# Side-chain recognition between a helical minibinder and a MarR family regulator

The target is a MarR family transcriptional regulator from Actinomycetota: MSESPPVEAVVHVAQFRAALRRFMRTSEQIARASGLTPQRYLLLLMIKGAADGSERSTVTELSERLQLAQSTVTELVRRAEEVGLVEREQSTEDGRVALLGLTTEGERRLAKSFTRLEPERAALREMLEHLDAETATA

The starting design is a 76-residue minibinder: SPERLSEEEMDRRVNEVLDDAQAAFRRAKASGSGDYDSILLRLLRNLAALSKYGPPSERTGARAMAVVMAILHAMQ

Here is the predicted structure of the unmutated complex.
């Protein structure tokens, strides 16, 4: 006979997941208003936020970070290049390695989306504080 | 009022939190555990706690958002 989790824990998880779904939907809406499909938005974010701070990435690095096949990333990059959001440049260390970076238009759309999302990030923080207060008093 | 931190120090602290979350995410995915909820909750709590000290750089903020969105996408 398996044990069911306490009702309070089930409600807490449900509230957290509902807030996350709202955040996801709103972020996709805001990205689309800036001319970005959800996958393009995530691509631009990954390039801008490269872990080494370079704001540059290879297809291989993006494939690993996005958990997508390299062929899928290559096509996503091609489409982003076609609409002028991403560009290739030669690595200064190895001229045969293509590094992907954001164009000026890519930077502009990403920055606009990021700024517009600030109220939703604030709302998510507030909800987390609410859930923490409920846990502390339980 | 809380003491504000330099952008450089904020980047260091935020990047450490993000490194930890990404490592946990990789382990959960490799093990098939699927406990992405607790990883994301801890990540968001840590980011929220740091936010009182000031903002990180734009590129570190973008990285933070990218890590959050990658985990959220995996939860779908």
């Amino acid at each position: 006979m398996s044990e069911s989790p306490p009702v309070e824990a089930v409600v807490h998880v449900a509230q957290f997941r509902a807030a996350l779904r709202r955040f996801m939907r709103t972020s996709e809406q805001i990205a689309r208003a800036s001319g970005l499909t959800p996958q393009r938005y995530l691509l631009l974010l990954m390039i801008k936020g490269a872990a080494d701070g370079s704001e540059r990435s290879t297809v291989t690095e993006l494939s690993e970070r996005l958990q997508l096949a390299q062929s899928t990333v290559t096509e996503l990059v091609r489409r982003a290049e076609e609409v002028g959001l991403v560009e290739r440049e030669q690595s200064t260390e190895d001229g045969r390695v293509a590094l992907l970076g954001l164009t000026t238009e890519g930077e502009r759309r990403l920055a606009k989306s990021f700024t517009r999302l600030e109220p939703e990030r604030a709302a998510l923080r507030e909800m987390l504080e609410h859930l923490d207060a409920e846990t502390a008093t339980a | 009022s809380p003491e504000r931190l330099s952008e450089e120090e904020m980047d260091r602290r935020v990047n450490e939190v993000l490194d930890d979350a990404q490592a946990a995410f990789r382990r959960a995915k490799a093990s098939g555990s699927g406990d992405y909820d607790s990883i994301l909750l801890r990540l968001l709590r840590n980011l929220a706690a740091l936010s009182k000290y000031g903002p990180p750089s734009e590129r570190t903020g973008a990285r933070a958002m990218a890590v959050v969105m990658a985990i959220l996408h995996a939860m779908q």

The site is largely helical and hydrophobic, lined by target Phe16, Leu20, Phe23, Met24, Leu45, Met46, Phe114, Leu124 and Leu128. Binder helices 2 and 3 cover this surface. Around it, binder Arg26, Asp37 and Arg45 form salt bridges with target Glu64, Arg17 and Asp132, respectively, while binder Arg59 and Arg63 reach a target loop containing Ala51, Gly53 and Glu55.

All structures and effects are computed, by comparing predicted complexes, and none is measured. Each mutant is made from and judged against the current lead, initially the starting design.

## 1. Mutant M69E

M69E, in binder helix 3, is expected to reduce affinity. Met69 rests on target Met24, whereas Glu69 lies against target Leu45. A carboxylate is costly to strip of water and probably suits these nonpolar neighbors less well. The mutation is dropped.

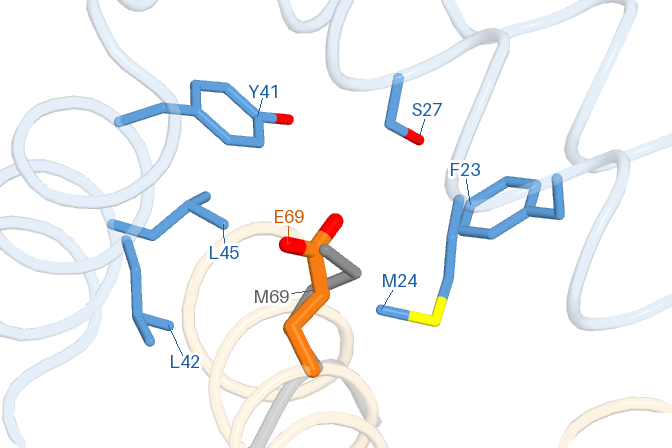
M69E near target Met24 and Leu45, with the old side chain gray, the new one orange and target residues blue. These views use one predicted model apiece and draw its polar contacts as dashes; some don't hold up in repeat predictions, and the text doesn't count them.

## 2. Mutant R63I

With R63I, also in helix 3, computed binding goes down sharply. Arg63 lies along target Gly49 and Ala51, but the mutant cannot be placed reliably on the target. A long, flexible side chain may follow this surface better than a short, branched one. Arg63 stays.

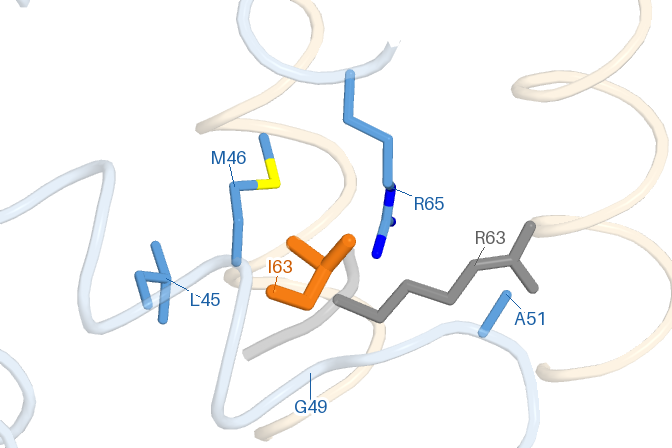
R63I with target Met46, Gly49, Ala51 and Arg65.

## 3. Mutant L41I

L41I, in helix 2, is expected to reduce affinity. Both isomers touch target Phe16, but neighboring binder Leu40 loses its contact with that ring. Branching closer to the backbone may disturb their shared fit, and leucine is retained.

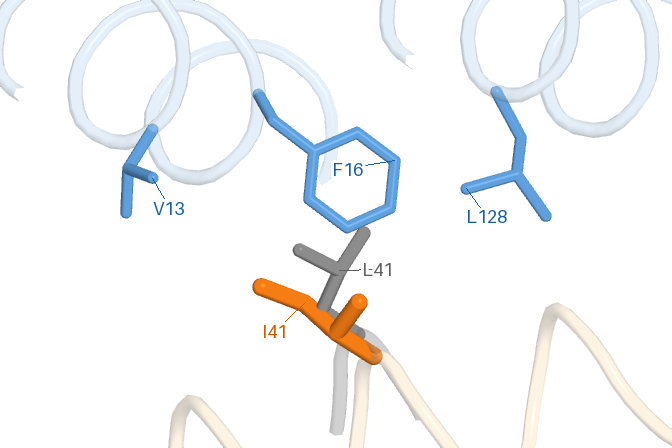
L41I beside target Val13, Phe16 and Leu128.

## 4. Mutant L44M/R45E/A70K

L44M and R45E in helix 2, with A70K in helix 3, lower computed binding greatly. In the lead, Leu44 nestles among target Phe16, Leu124 and Leu128, Arg45 pairs with target Asp132, and Ala70 grazes target Met46. No dependable complex emerges for the mutant. Charge reversal opposite Asp132 is a plausible cause, though the mutations cannot be separated. None is kept.

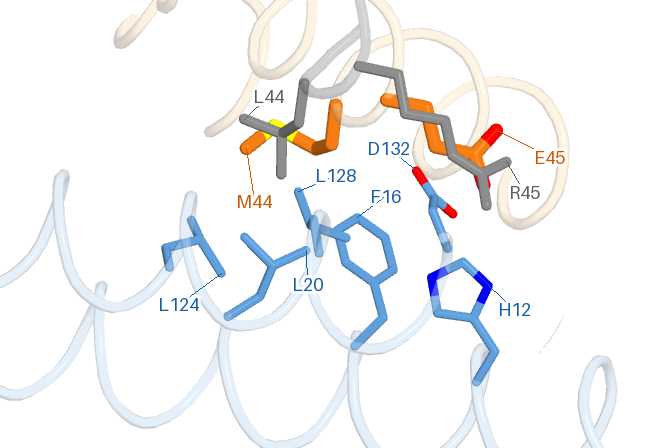
L44M and R45E with target Phe16, Leu124, Leu128 and Asp132.

## 5. Mutant N46R

N46R, in helix 2, is expected to enhance affinity. Neither Asn46 nor Arg46 touches the target consistently. Elsewhere, binder Arg63 gains a hydrogen bond to the backbone of target Ala51, and binder Ala66 meets target Gly49. The effect seems indirect, perhaps because arginine favors a helix more than asparagine does. This mutant becomes the current lead.

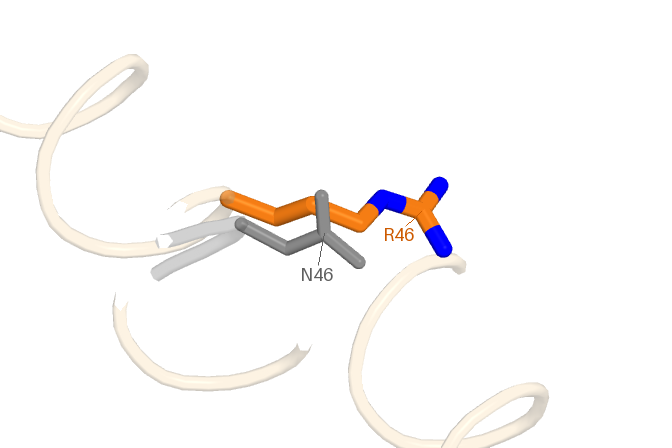
N46R, with no target residue near enough to be drawn.

## 6. Mutant E58P

On introducing E58P in helix 3, computed binding goes down steeply. Neither residue makes lasting contact with the target, yet binder Arg59 and Arg63 lose their hydrogen bonds to the backbone of target Gly53 and Ala51. Proline restricts the main chain and may, in this sequence, reposition the nearby arginines. The lead is unchanged.

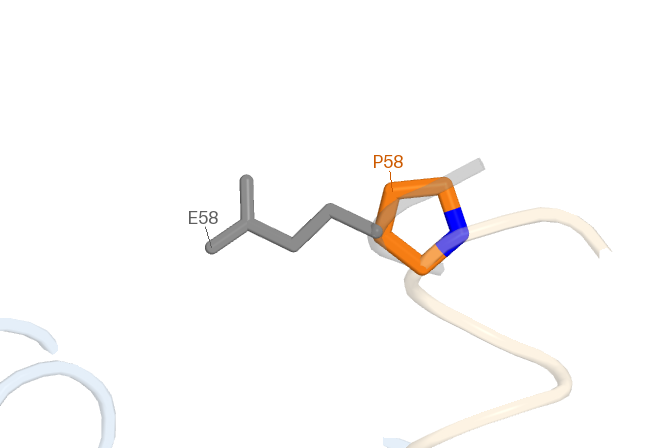
E58P, with no target residue close enough to appear.

## 7. Mutant H73Y

H73Y, in helix 3, is expected to reduce affinity. His73 touches target Leu42 and hydrogen-bonds to the backbone of target Leu66. Tyr73 spreads over target Met24, Pro38 and Leu42 but lacks that bond. Binder helix 1 gains contacts, while Arg59 and Arg63 lose their hydrogen bonds to the target loop. In this setting the larger ring may displace helix 3, and it is not adopted.

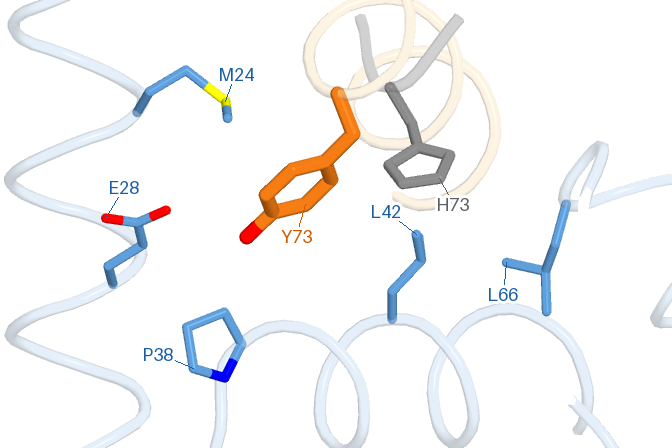
H73Y among target Met24, Pro38, Leu42 and Leu66.

## 8. Mutant R59D/G61D/M65I

Combining R59D, G61D and M65I in helix 3 is expected to reduce affinity greatly. Arg59's salt bridge with target Glu55 gives way to like charges in close approach. Ile65 keeps target Phe114 but loses methionine's contacts with target Phe23 and Leu45. Asp61 forms a salt bridge with target Arg121, beyond the reach of glycine, but this apparently cannot offset the losses. The set is discarded.

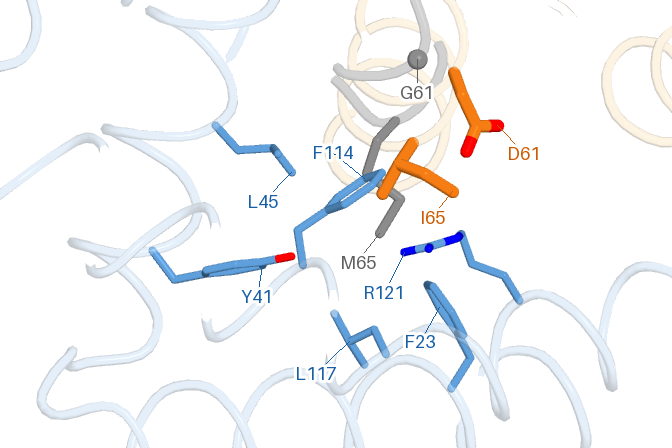
M65I and G61D with target Phe23, Leu45, Phe114 and Arg121.

## 9. Mutant M65K

M65K sends computed binding far down. Binder Met65 occupies a pocket formed by target Phe23, Leu45 and Phe114, and with lysine the binding mode becomes uncertain. Lysine is similarly long and flexible, so the likely difficulty is burying its charge. Methionine remains.

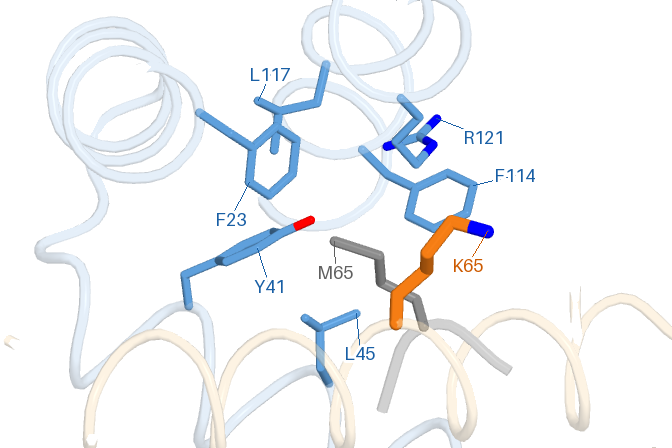
M65K with target Phe23, Leu45 and Phe114.

## 10. Mutant K29R/R59E/A66D

K29R in helix 1, together with R59E and A66D in helix 3, is expected to reduce affinity severely. In the lead, Lys29 only brushes target Glu64 and Gln67, Arg59 pairs with target Glu55, and Ala66 fits against target Leu45, Met46 and Gly49. The mutant has no reliable placement. Repulsion from Glu55 and a carboxylate crowded into alanine's space could both contribute. The lead stands.

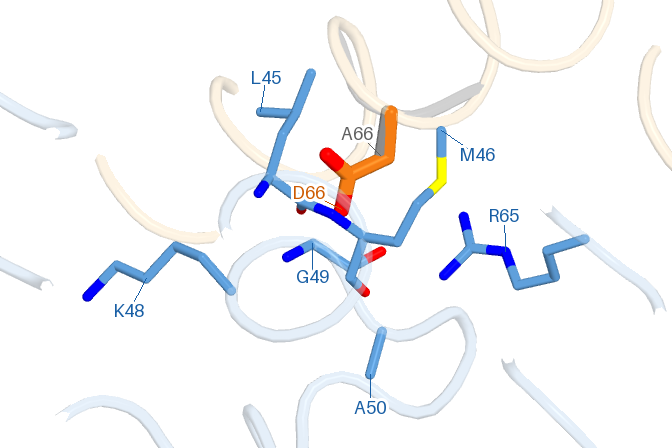
A66D, overlaid on the earlier design's pose, with target Leu45, Met46 and Gly49.

## 11. Mutant M65R

For M65R, computed binding goes down markedly. As with lysine, no trustworthy arrangement replaces the fit of binder Met65 against target Phe23, Leu45 and Phe114. Both results suggest that this pocket tolerates positive charge poorly, and nearby target Arg121 may add repulsion. The mutation is set aside.

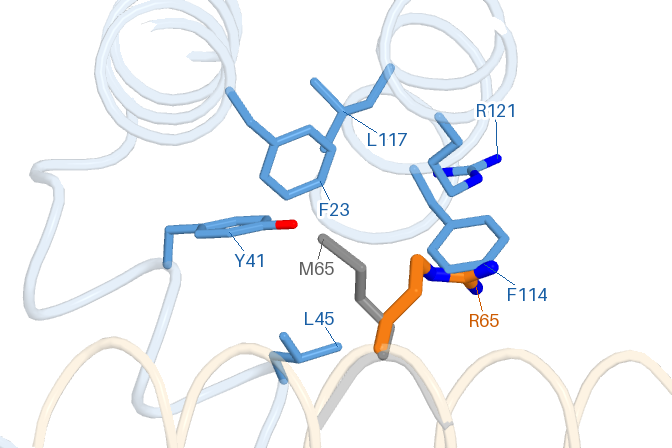
M65R, superimposed on the earlier design's pose, with target Phe23, Leu45, Phe114 and Arg121.

## 12. Mutant L41F/R59K/R63W

L41F, R59K and R63W together are expected to reduce affinity by a wide margin. Phe41 adds target Leu128 to its contact with target Phe16. Lys59 still hydrogen-bonds to target Gly53 but lacks the salt bridge to target Glu55. Trp63 leaves target Ala51 and extends to target Met46, Arg65 and Leu66, while binder Met65 loses target Phe114. The added aromatic surface seems not to compensate for the disrupted contacts, and none of the mutations is retained.

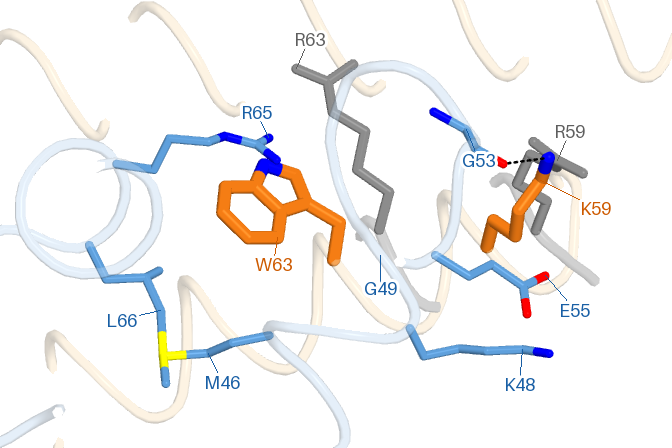
R63W and R59K with target Met46, Gly53, Glu55, Arg65 and Leu66.

## 13. Mutant L40F/R59F/A62K

With L40F, R59F and A62K, computed binding falls a long way. In the lead, Leu40 touches target Phe16 and Leu20, Arg59 engages target Glu55, and Ala62 sits against target Lys48. The mutant's position is unresolved. Phenylalanine cannot replace a salt bridge, and Lys62 could repel Lys48, but the individual costs are unknown. The lead is unaltered.

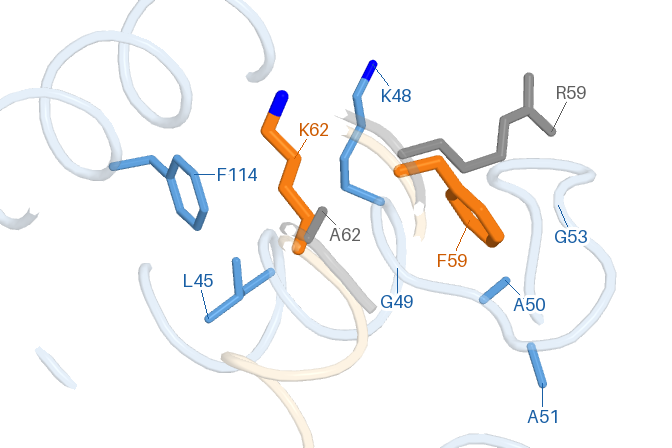
R59F and A62K near target Leu45, Lys48 and Gly53.

## 14. Mutant L41S

L41S is expected to reduce affinity. Ser41 still touches target Phe16, but binder Leu40 loses that ring, as it does with isoleucine at position 41. Binder Ala48 also parts from target Arg125. Leucine's particular shape may help seat helix 2, so it is kept.

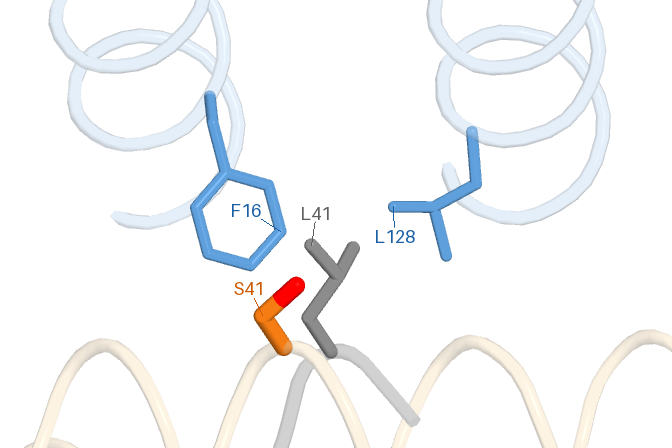
L41S beside target Phe16 and Leu128.

## 15. Mutant E58P/L72F/H73Y

When E58P, L72F and H73Y are combined in helix 3, computed binding goes up. Pro58 remains out of steady contact. Phe72 keeps leucine's contacts with target Leu20 and Met24 but not Phe23. Tyr73 trades histidine's contact with target Leu42 and its backbone hydrogen bond for packing against target Met24, Met46, Leu66 and Gln67. Binder Gln22 gains a hydrogen bond to the backbone of target Ala51.

E58P and H73Y are each unfavorable alone, so their effects appear to depend on context. The adjacent rings may seat the helix differently, but L72F is not tested alone and cannot take the credit. The triple mutant becomes the current lead.

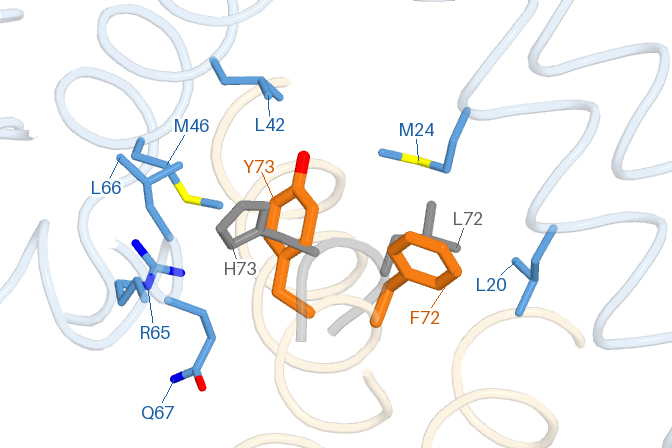
H73Y and L72F with target Leu20, Met24, Met46, Leu66 and Gln67.

## 16. Mutant R59H/A70T/F72L

R59H, A70T and the reversion F72L leave computed binding about level. His59 touches target Gly53 and Glu55 without arginine's salt bridge. Thr70 only skims target Arg65, on which alanine rests, and Leu72 exchanges target Met24 for Phe23. Gains and losses may cancel, and the lead is not replaced.

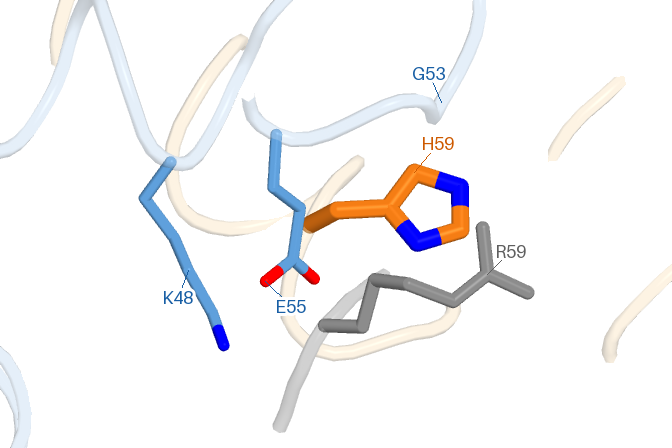
R59H with target Lys48, Gly53 and Glu55.

## 17. Mutant L41K/A62E/A74V

L41K, A62E and A74V are expected to reduce affinity substantially. Lys41 keeps contact with target Phe16 but brings a charge to it, and Val74 loses alanine's faint contact with target Gln67. Glu62, rather than pairing with alanine's neighbor, target Lys48, lies against target Ala111 and Phe114, near target Glu107. Binder Arg59 also approaches Lys48. These like-charge encounters probably contribute, and the mutant is abandoned.

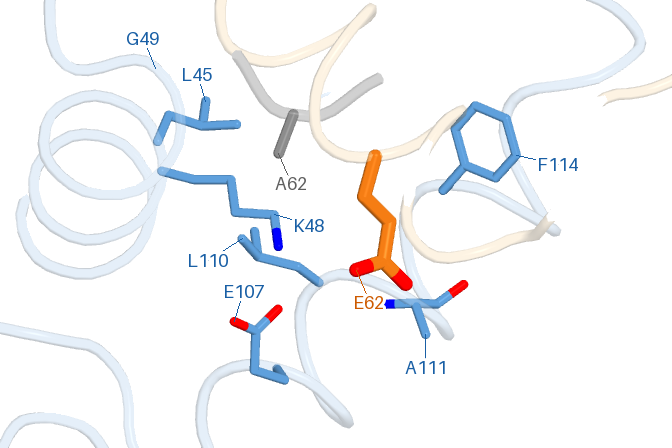
A62E among target Lys48, Glu107, Ala111 and Phe114.

## 18. Mutant G61R

G61R, in helix 3, brings a large drop in computed binding. Gly61 scarcely reaches target Phe114. Arg61 lies against it and forms a salt bridge with target Glu118, but also nears target Arg121. The binder shifts, losing contacts with target Ala51 and Arg125. Bulk and repulsion probably outweigh the new ion pair, so glycine stays.

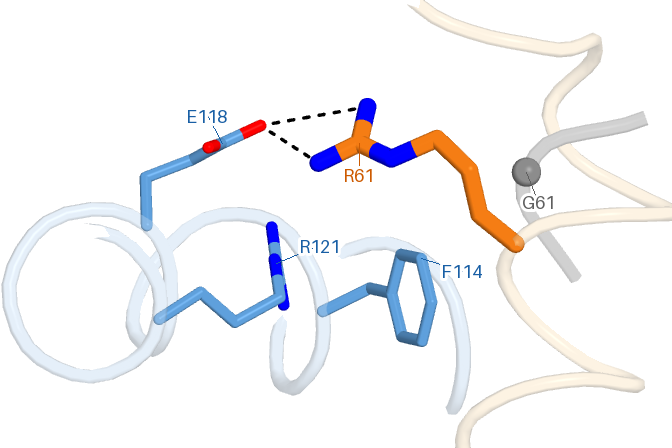
G61R with target Phe114, Glu118 and Arg121.

## 19. Mutant A70T

A70T alone is expected to enhance affinity. Ala70 rests on target Arg65, whereas Thr70 only lightly touches target Leu42, Met46 and Arg65, so its own contacts do not explain the gain. Binder Arg59 adds contacts with target Lys48 and Gly53, and binder Ala62 with target Leu45, although hydrogen bonds to target Ala51 disappear. Helix 3 may settle more favorably. The result also suggests that R59H and F72L together offset this benefit in mutant 16. A70T joins the lead.

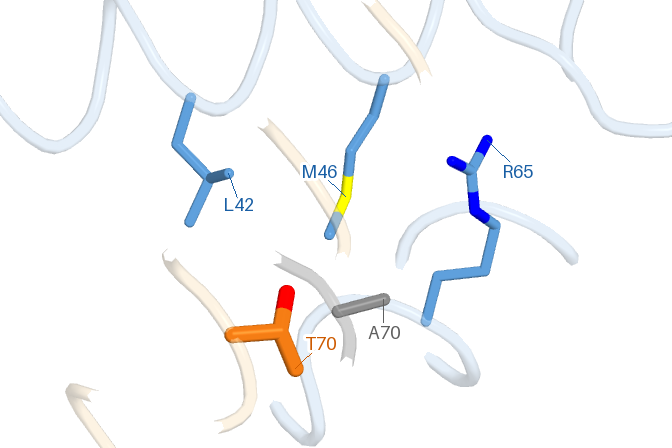
A70T with target Leu42, Met46 and Arg65.

## The resulting design

The best design carries N46R, E58P, A70T, L72F and H73Y: SPERLSEEEMDRRVNEVLDDAQAAFRRAKASGSGDYDSILLRLLRRLAALSKYGPPSPRTGARAMAVVMTIFYAMQ

Its interface is modelled with confidence, and its predicted binding is far better than that of the starting design.

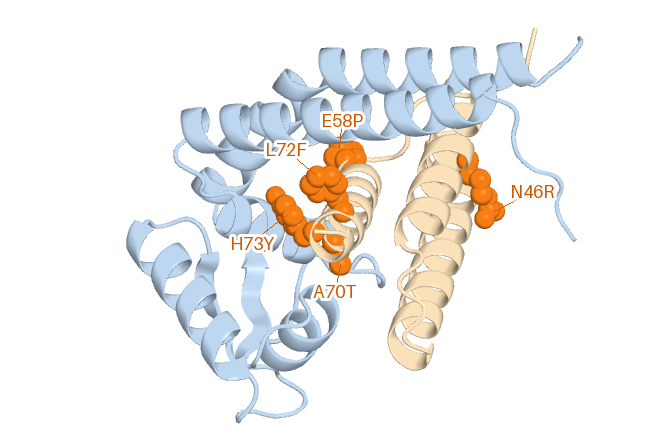
The final complex, with the target pale blue, the binder pale orange and side chains that differ from the start as orange spheres.

## What the target asks of a binder

The predictions favor an uncharged core. On binder helix 2, Leu40, Leu41 and Leu44 cover target Phe16, Leu20 and Leu124, with leucine preferred over isoleucine or serine at position 41. On helix 3, Met65 fits target Phe23, Leu45 and Leu117, while Met69 meets target Met24, Tyr41 and Leu42. Binder Phe72 and Tyr73 flank target Met24, with Tyr73 hydrogen-bonding to target Glu28, but these rings are favored only as a set with Pro58.

At the rim, the modelled complex matches charges: binder Asp37 with target Arg17, binder Arg45 with target Asp132, and binder Arg59 with target Glu55. Binder Arg63 is preferred along target Gly49 and Ala51. Small residues appear to suit binder positions 61, 62 and 66, though the evidence for the latter two comes from combined mutations. Binder Arg46 and Thr70 seem to help indirectly.

The predictions argue against charges at binder positions 65 and 69, acidic residues facing target Glu55, and bulky side chains that win a local contact while displacing the rest of the interface.